Reshaping a nanobody against an acyl carrier protein

A serine at the start of a helix is the landmark of this site: in acyl carrier proteins, it bears the phosphopantetheine arm that holds the growing acyl chain. The target is a gammaproteobacterial acyl carrier protein, and the binder is a 122-residue nanobody. All structures and effects here are computed rather than measured, each effect resting on how a predicted interface is rated.

Target sequence: MLAQETVLDKLREWMEELFEIAPEEVQLESNLASDLDVDSIDAIDLVVKIKELTGKQVNPEDFKNVRTVQDVVVVIQNMSAA

Starting nanobody: EVQLVESGGGLVQPGGSLTLSCAASGSTSGIDVMAWYRQAPGKKRELVAGIDSGGGAKYMDSVKGRFTISRDNAKNSVYLQMNSLRAEDTAVYYCAAFEFFEDTIFYEEEYWGQGTLVTVSS

Modelled complex:
């Protein structure tokens, strides 16, 4: 399982590249929608890019209850444990 | 099950216009967002534009003001009007459709078309 800070740093890179969100704004407690202005179209692209960049299968059910950056980190960590 | 078929790609000169179409068939009543992605040779696939069922649209910065996404819910179709085309718009354009879980911004199902080639060249 990848370490939380490693996954968070990678996620910061992706969010800056995809949505032009400053890495400093991306904290574990940050709410994707209300704090970072990630909308449903952005969320689609985030999941698509996670699949492309990791090369791993994503179970959409794992994202059903995702609301915060920490929630995304946990999903990515679980993908690496498989 | 949803199937997507793109059409409208082709060769066009810089500054020209092209309209891409994508028709969805099958179990289409659950589709929430439709989108266009593109992939140029040697590059990763990138979101060009997306549109939700209420007509709310979002565009990548490089196409804002030049491309317009639109949706006909009765026909389960999405369109991309591409104006002022540039060489860097050359790519295979993919239609995508997404069904969402209730009460979340994340999709449950995704569907992709086969792609249509757009070439912008003198």
């Amino acid at each position: 399982m990848l370490a939380q800070e490693t996954v968070l740093d990678k996620l910061r890179e992706w969010m800056e590249e995809l949505f032009e969100i400053a890495p400093e704004e991306v904290q574990l407690e940050s709410n994707l929608a209300s704090d970072l202005d990630v909308d449903s179209i952005d969320a689609i692209d985030l999941v698509v890019k996670i699949k492309e960049l990791t090369g791993k299968q994503v179970n959409p059910e794992d994202f059903k209850n995702v609301r915060t950056v920490q929630d995304v980190v946990v999903v990515i960590q679980n993908m690496s444990a498989a | 099950e949803v199937q997507l078929v793109e059409s409208g790609g082709g060769l066009v000169q810089p500054g020209g216009s092209l309209t891409l179409s994508c028709a969805a068939s099958g179990s289409t009543s659950g589709i929430d967002v439709m989108a266009w992605y593109r992939q140029a040779p040697g590059k990763k696939r990138e979101l060009v534009a997306g549109i939700d069922s209420g007509g709310g649209a979002k565009y990548m910065d490089s196409v804002k003001g030049r491309f317009t996404i639109s949706r006909d819910n009765a026909k389960n179709s999405v369109y991309l009007q591409m104006n002022s085309l540039r060489a860097e718009d050359t790519a295979v354009y993919y239609c995508a459709a997404f069904e969402f879980f209730e009460d979340t911004i994340f999709y449950e199902e995704e569907y992709w078309g086969q792609g249509t080639l757009v070439t912008v060249s003198s």

Numbering runs sequentially along each chain and follows no antibody scheme. The landmark serine is target Ser40, and its helix mixes hydrophobic Ile41, Ala43, Ile44 and Val47 with acidic Asp42 and Asp45. In the starting design, the nanobody's CDR3 loop lays Phe98, Phe100, Ile105, Phe106 and Tyr107 against this helix, while its Phe101 and Asp103 reach the target stretch from Pro60 to Arg67. Lys58 in CDR2 forms salt bridges with target Asp39 and Asp42. Each mutant carries one swap in the binder and is compared with the baseline, the best design up to that point.

F100L, in CDR3, is predicted to improve binding greatly. The phenylalanine lies against target Ser40 and Ile44, whereas leucine keeps only Ser40, and binder Ile105 gains a contact with target Asp39. The smaller side chain may let the loop settle better around the start of the helix, although the contacts alone do not explain so large a gain. This mutant becomes the baseline.

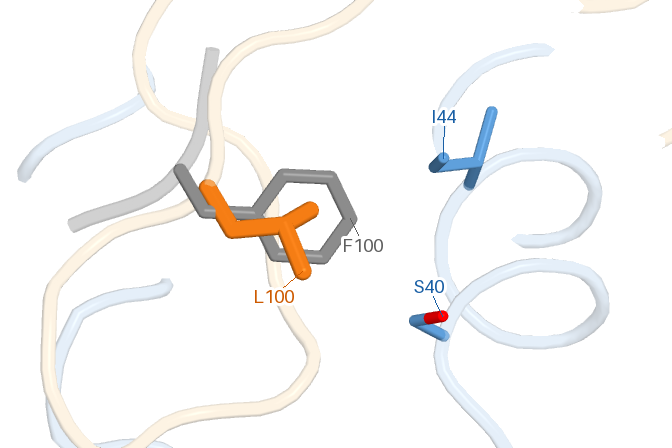
F100L beside target Ser40 and Ile44, with the old side chain in gray, the new one in orange and target residues in blue. Each close-up shows one of several predicted models, with close polar atoms joined by dashes; the text follows the consensus of the predictions, so the two can differ.

A57S, in CDR2, is predicted to be neutral. The alanine has no consistent partner, and serine only grazes target Ile41. A salt bridge appears between binder Arg45 and target Glu52 without evident benefit, and the baseline keeps alanine.

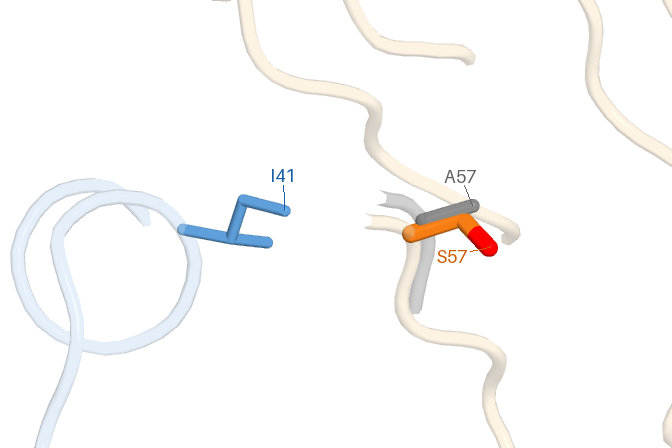
A57S, shown with target Ile41.

The CDR3 mutant I105F is predicted to bind more weakly. Isoleucine sits against target Val38, Asp39, Ser40 and Ala43, where a loop enters the helix. Phenylalanine trades Asp39 for Ala33, and among other shifts, binder Leu100 moves from target Ser40 to Ile44. The ring may be too bulky to fit without displacing its neighbors, and the swap is dropped.

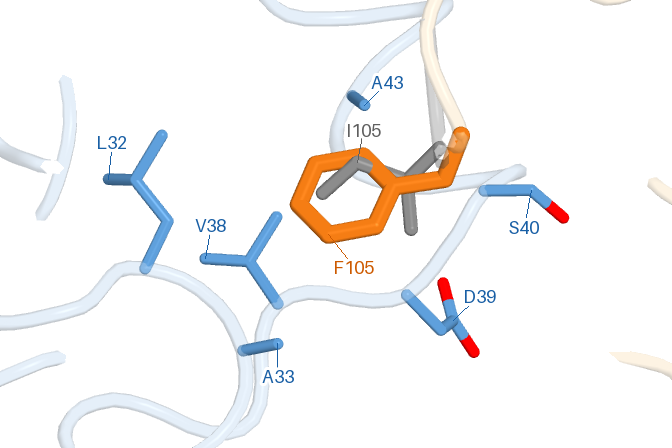
I105F among target Ala33, Val38, Asp39, Ser40 and Ala43.

F106L, at the next CDR3 position, is predicted to impair binding severely. Phenylalanine spans a hydrophobic cluster made of target Leu32, Ala43, Val47, Phe63 and Val66. Leucine no longer reaches Leu32 or Val47, and binder Leu100 again leaves target Ser40 for Ile44. Hydrophobic character alone seems insufficient without the breadth of the ring, so Phe106 stays.

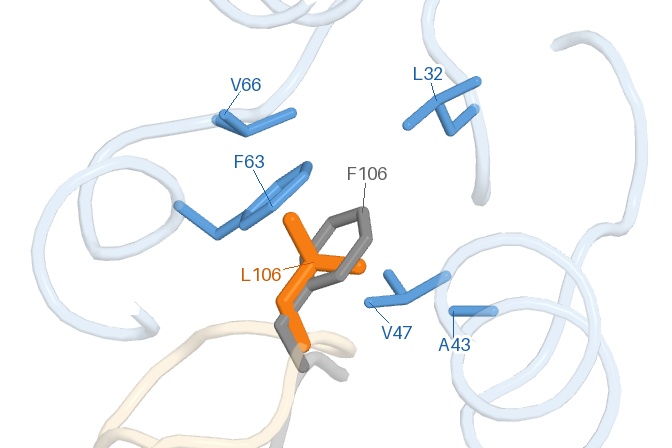
F106L with target Leu32, Ala43, Val47, Phe63 and Val66.

F98R, near the start of CDR3, is predicted to be strongly deleterious. Phenylalanine rests on target Ile44, but the mutant cannot be placed reliably on the target, so its contacts are unknown. One plausible cost is putting a charge against a hydrophobic side chain that cannot replace the water it loses. The baseline is unchanged.

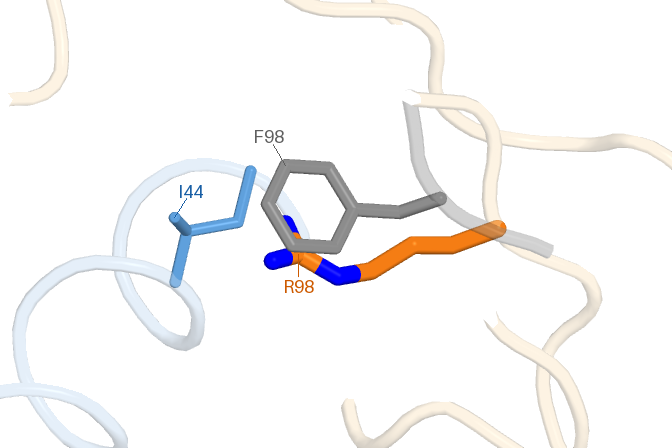
F98R, shown with target Ile44.

F106G underperforms in silico by a wide margin and is discarded. With no side chain, this CDR3 position merely brushes target Ala43 and Val47 and gives up Leu32, Phe63 and Val66. Binder Ile105 also loses target Val38. Together with the leucine result, this suggests that the cluster needs filling, and glycine may loosen the loop as well.

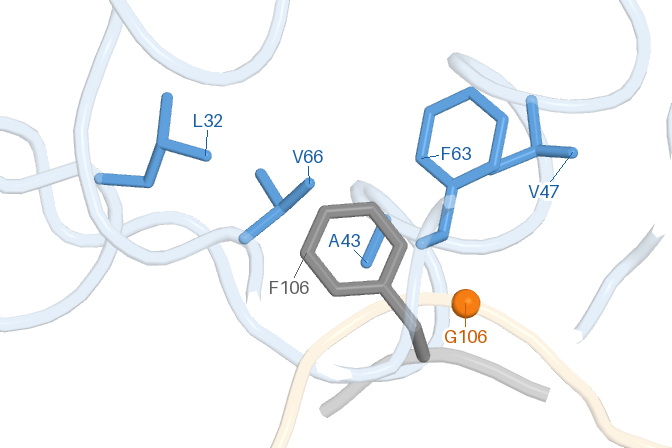
G106 replacing the ring in F106G, with target Leu32, Ala43, Val47, Phe63 and Val66.

With G50I in CDR2, the nanobody is predicted to bind far more weakly. Glycine hardly meets target Ile41, while isoleucine packs against both Ile41 and Ile44. However, nearby binder Lys58 loses its packing against target Asp39 and Asp42. A side chain here may disturb how the nanobody seats on the helix, outweighing the added hydrophobic contact. Glycine is retained.

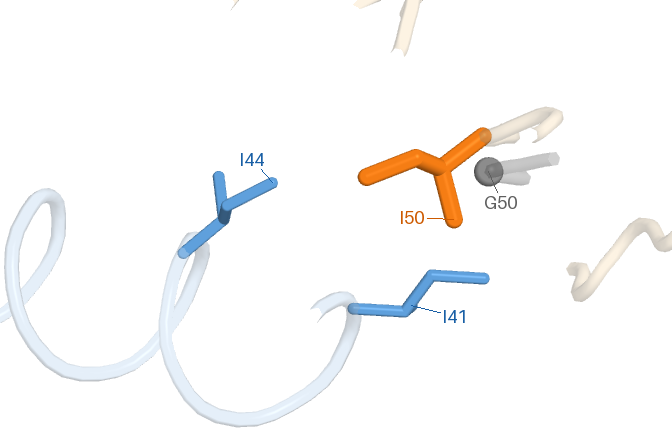
G50I next to target Ile41 and Ile44.

E108M, late in CDR3, is predicted to impair binding and is not kept. Glutamate lies close to target Glu61, a pairing of like charges. Methionine removes that pairing but only skims target Pro60, so it probably leaves a hydrophobic side chain with little to bury itself against.

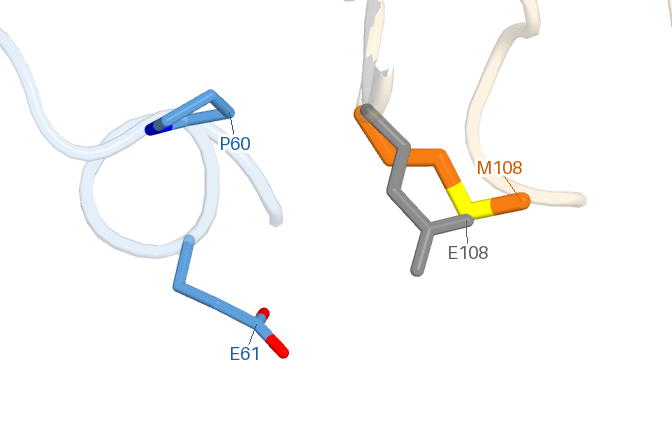
E108M near target Pro60 and Glu61.

I105Y underperforms the baseline in silico. Of the isoleucine's target partners, tyrosine keeps Ser40 and loses Val38, Asp39 and Ala43, reaching Ala33 instead. Binder Leu100 moves from target Ser40 to Ile44, as it does with I105F, and a new hydrogen bond from binder Thr104 to the backbone of target Lys64 does not compensate. A ring again appears to fit poorly, and isoleucine stays.

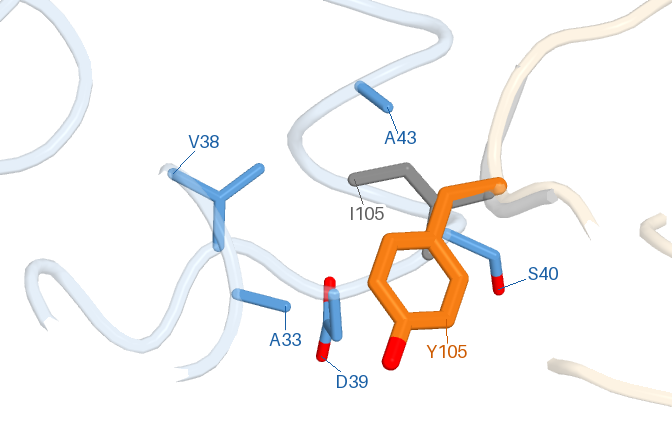
I105Y among target Ala33, Val38, Asp39, Ser40 and Ala43.

G50R is predicted to be highly deleterious. Arginine turns the glycine's faint contact with target Ile41 into real packing, while in the binder framework Tyr37 parts from target Asp45 and Val48, and Lys44 from target Leu53. A positive charge might seem suited to this acidic helix, but two chemically different side chains now fare badly here, which points to a lack of room. Gly50 remains.

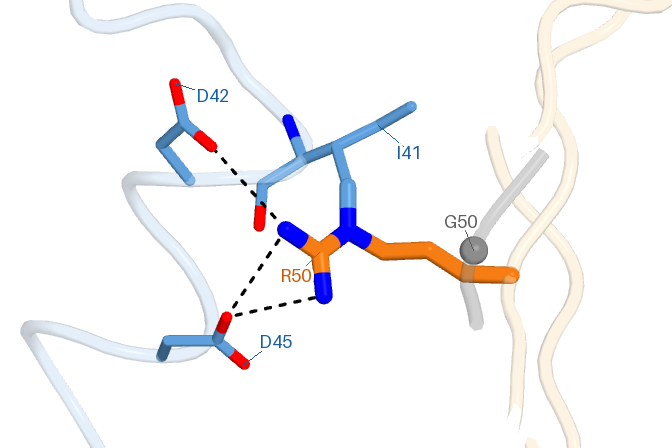
G50R with target Ile41, Asp42 and Asp45.

G56V, in CDR2, leaves predicted binding about the same. Valine, like glycine, makes only glancing contact with target Ile41, so its added hydrophobic surface apparently goes unused. The swap is not carried forward.

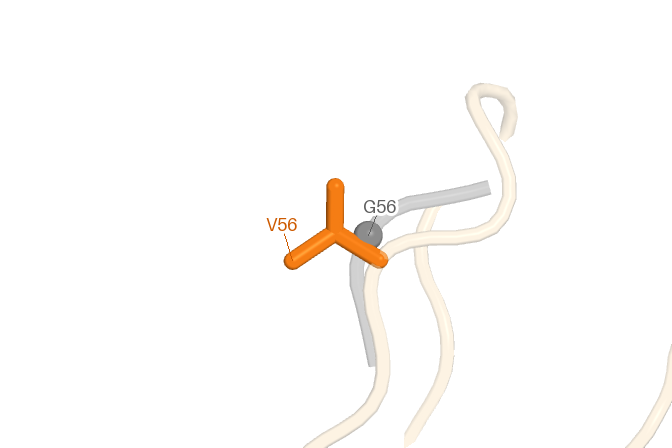
G56V, with no target residue near enough to be drawn.

T104S, in CDR3, is predicted to be beneficial. Both threonine and serine lie at the fringe of target Phe63, Lys64 and Arg67. Elsewhere, binder Arg45 gains a backbone hydrogen bond to target Lys49, and binder Ile105 loses target Asp39. Removing the methyl group may ease the loop's conformation, but the contacts offer no clear explanation. Ser104 joins Leu100 in the baseline.

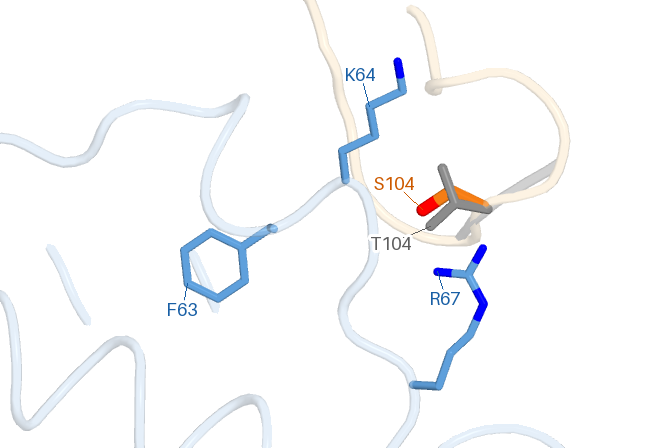
T104S beside target Phe63, Lys64 and Arg67.

E108S performs on a par with the new baseline in silico. Serine ends the like-charge pairing with target Glu61 and scarcely reaches Pro60. This suggests that the repulsion costs little, and that a small polar residue is tolerated where methionine is not. Glutamate is kept.

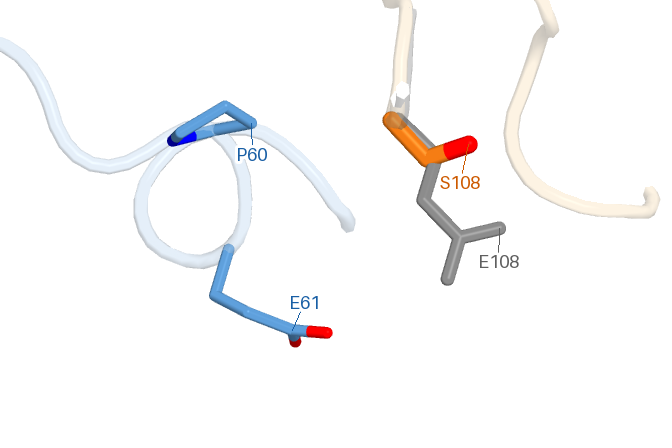
E108S near target Pro60 and Glu61.

The CDR3 mutant F101N is predicted to bind much more weakly. Phenylalanine lies across target Pro60, Glu61 and Lys64, whereas asparagine holds only Lys64, and binder Ile105 also loses target Ser40. Proline and the carbon stems of charged side chains offer a surface that a ring can cover and a short amide probably cannot. Phe101 stays.

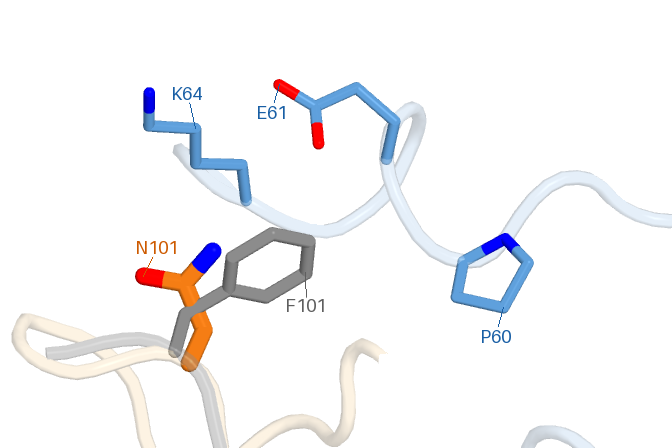
F101N with target Pro60, Glu61 and Lys64.

E108L is predicted to be deleterious and is set aside. Leucine removes the charge beside target Glu61 but makes only marginal contact with it and with Pro60, and the backbone hydrogen bond from binder Arg45 to target Lys49 disappears. As with methionine, a hydrophobic side chain seems to find too little cover here.

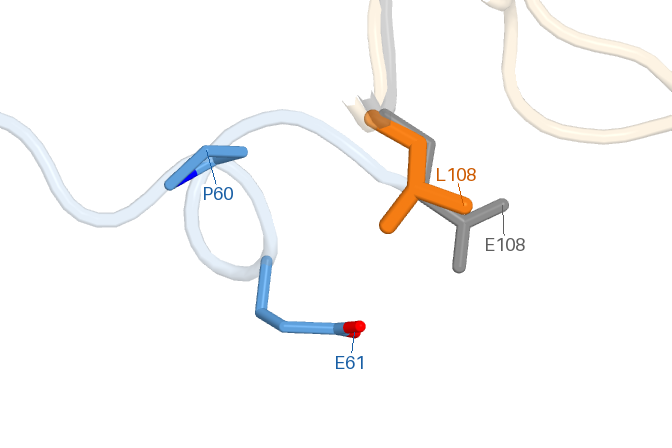
E108L alongside target Pro60 and Glu61.

G56R is predicted to have no appreciable effect on binding. Arginine keeps the glycine's light touch on target Ile41 and just reaches Asp39, without forming a salt bridge. Since valine is also neutral, this CDR2 position probably faces mostly solvent. The baseline keeps glycine.

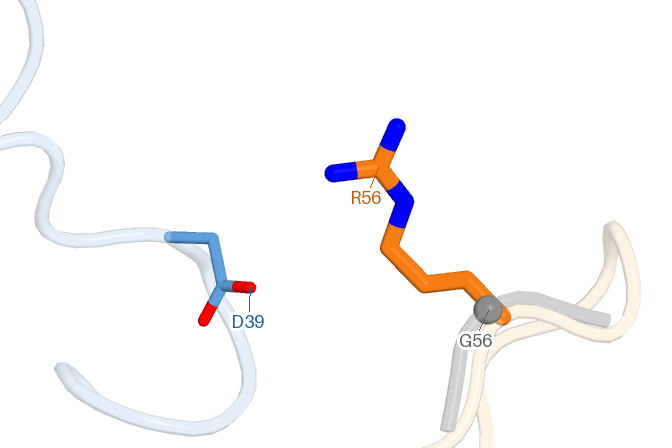
G56R, shown with target Asp39.

F98Y is predicted to bind more tightly. Tyrosine rests on target Ile44 just as phenylalanine does, with no hydrogen bond to the target seen for its hydroxyl. In CDR3, Ile105 regains target Asp39 and Tyr107 gains target Pro60, while framework Tyr37 loses target Asp45 and Val48, and framework Lys44 loses target Leu53. The gain may come from a small reseating that favors CDR3. G50R loses the same framework contacts, so their loss alone is unlikely to explain that mutant's result. Tyr98 enters the baseline.

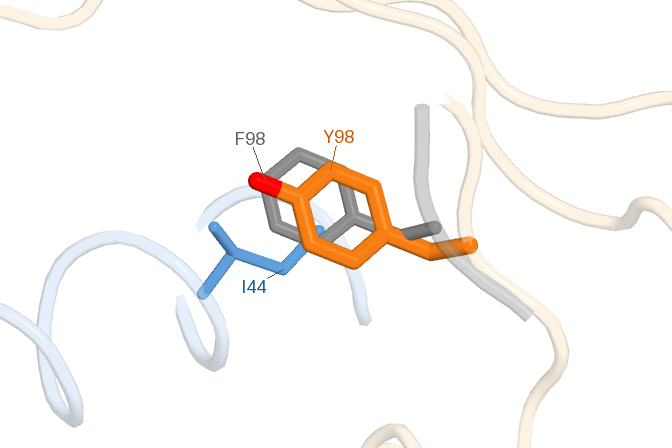
F98Y, shown with target Ile44.

F101Y is predicted to be neutral. Tyrosine preserves the ring's packing on target Pro60 and Lys64, gives up that on Glu61, and hydrogen bonds to the backbone of Pro60 and Glu61. Those bonds may do little more than replace bonds to water. Phenylalanine is retained.

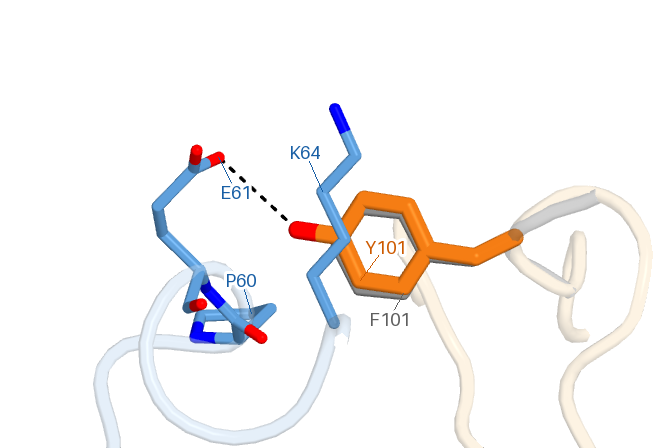
F101Y with target Pro60, Glu61 and Lys64.

I105H is predicted to impair binding sharply. Isoleucine in this baseline packs against target Val38, Asp39 and Ala43. Histidine hydrogen bonds to the Val38 backbone and lies against Asp39 and Ser40, but loses Ala43, and binder Leu100 comes off target Ser40. Binder Tyr37 recovers its contacts, to no avail. Like the other rings tried here, histidine probably has an unsuitable shape, and its polarity may add to the cost. The swap is rejected.

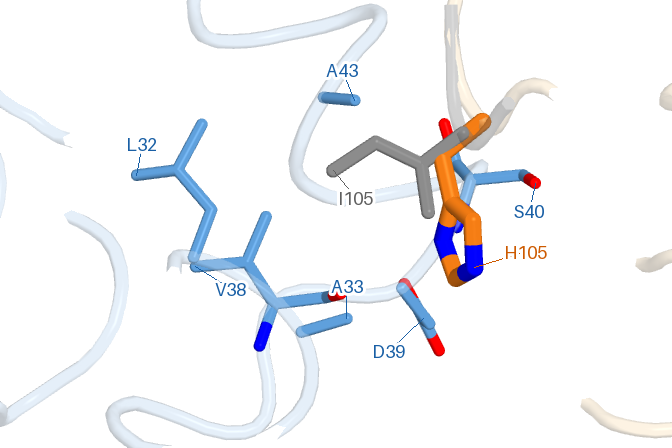
I105H among target Val38, Asp39, Ser40 and Ala43.

The best design overall carries F98Y, F100L and T104S. It is predicted to bind far more tightly than the starting nanobody, and its interface is modelled with confidence.

Final nanobody: EVQLVESGGGLVQPGGSLTLSCAASGSTSGIDVMAWYRQAPGKKRELVAGIDSGGGAKYMDSVKGRFTISRDNAKNSVYLQMNSLRAEDTAVYYCAAYELFEDSIFYEEEYWGQGTLVTVSS

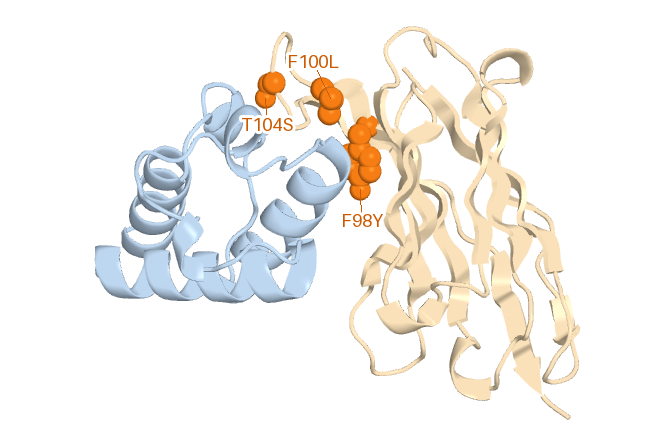
The whole final complex, with the target in pale blue, the binder in pale orange and the side chains changed by F98Y, F100L and T104S as orange spheres.

For this target, the predictions favor an interface carried by closely fitted hydrophobic side chains in CDR3. They call for a phenylalanine at binder position 106 to span target Leu32, Ala43, Val47, Phe63 and Val66, either phenylalanine or tyrosine at 101 over target Pro60 and Lys64, and a ring at 98, preferably tyrosine, on target Ile44. Around target Ser40 they prefer aliphatic side chains, with leucine at binder position 100 and isoleucine at 105, and serine does better than threonine at 104. The final model also has salt bridges from binder Lys58 to target Asp39 and Asp42 and from binder Lys44 to target Glu52, plus a backbone hydrogen bond from binder Asp103 to target Arg67, though no swap tests these directly.

The predictions disfavor shrinking binder residue 106 or 101, placing arginine at 98, putting a ring at 105, adding bulk at Gly50, or installing a sizeable hydrophobic residue at 108. The swaps tried at binder positions 56 and 57 make little difference. An extra contact or a removed charge repulsion is not enough in itself to improve predicted binding, which seems to depend more on keeping CDR3 snugly seated along the helix that begins at target Ser40.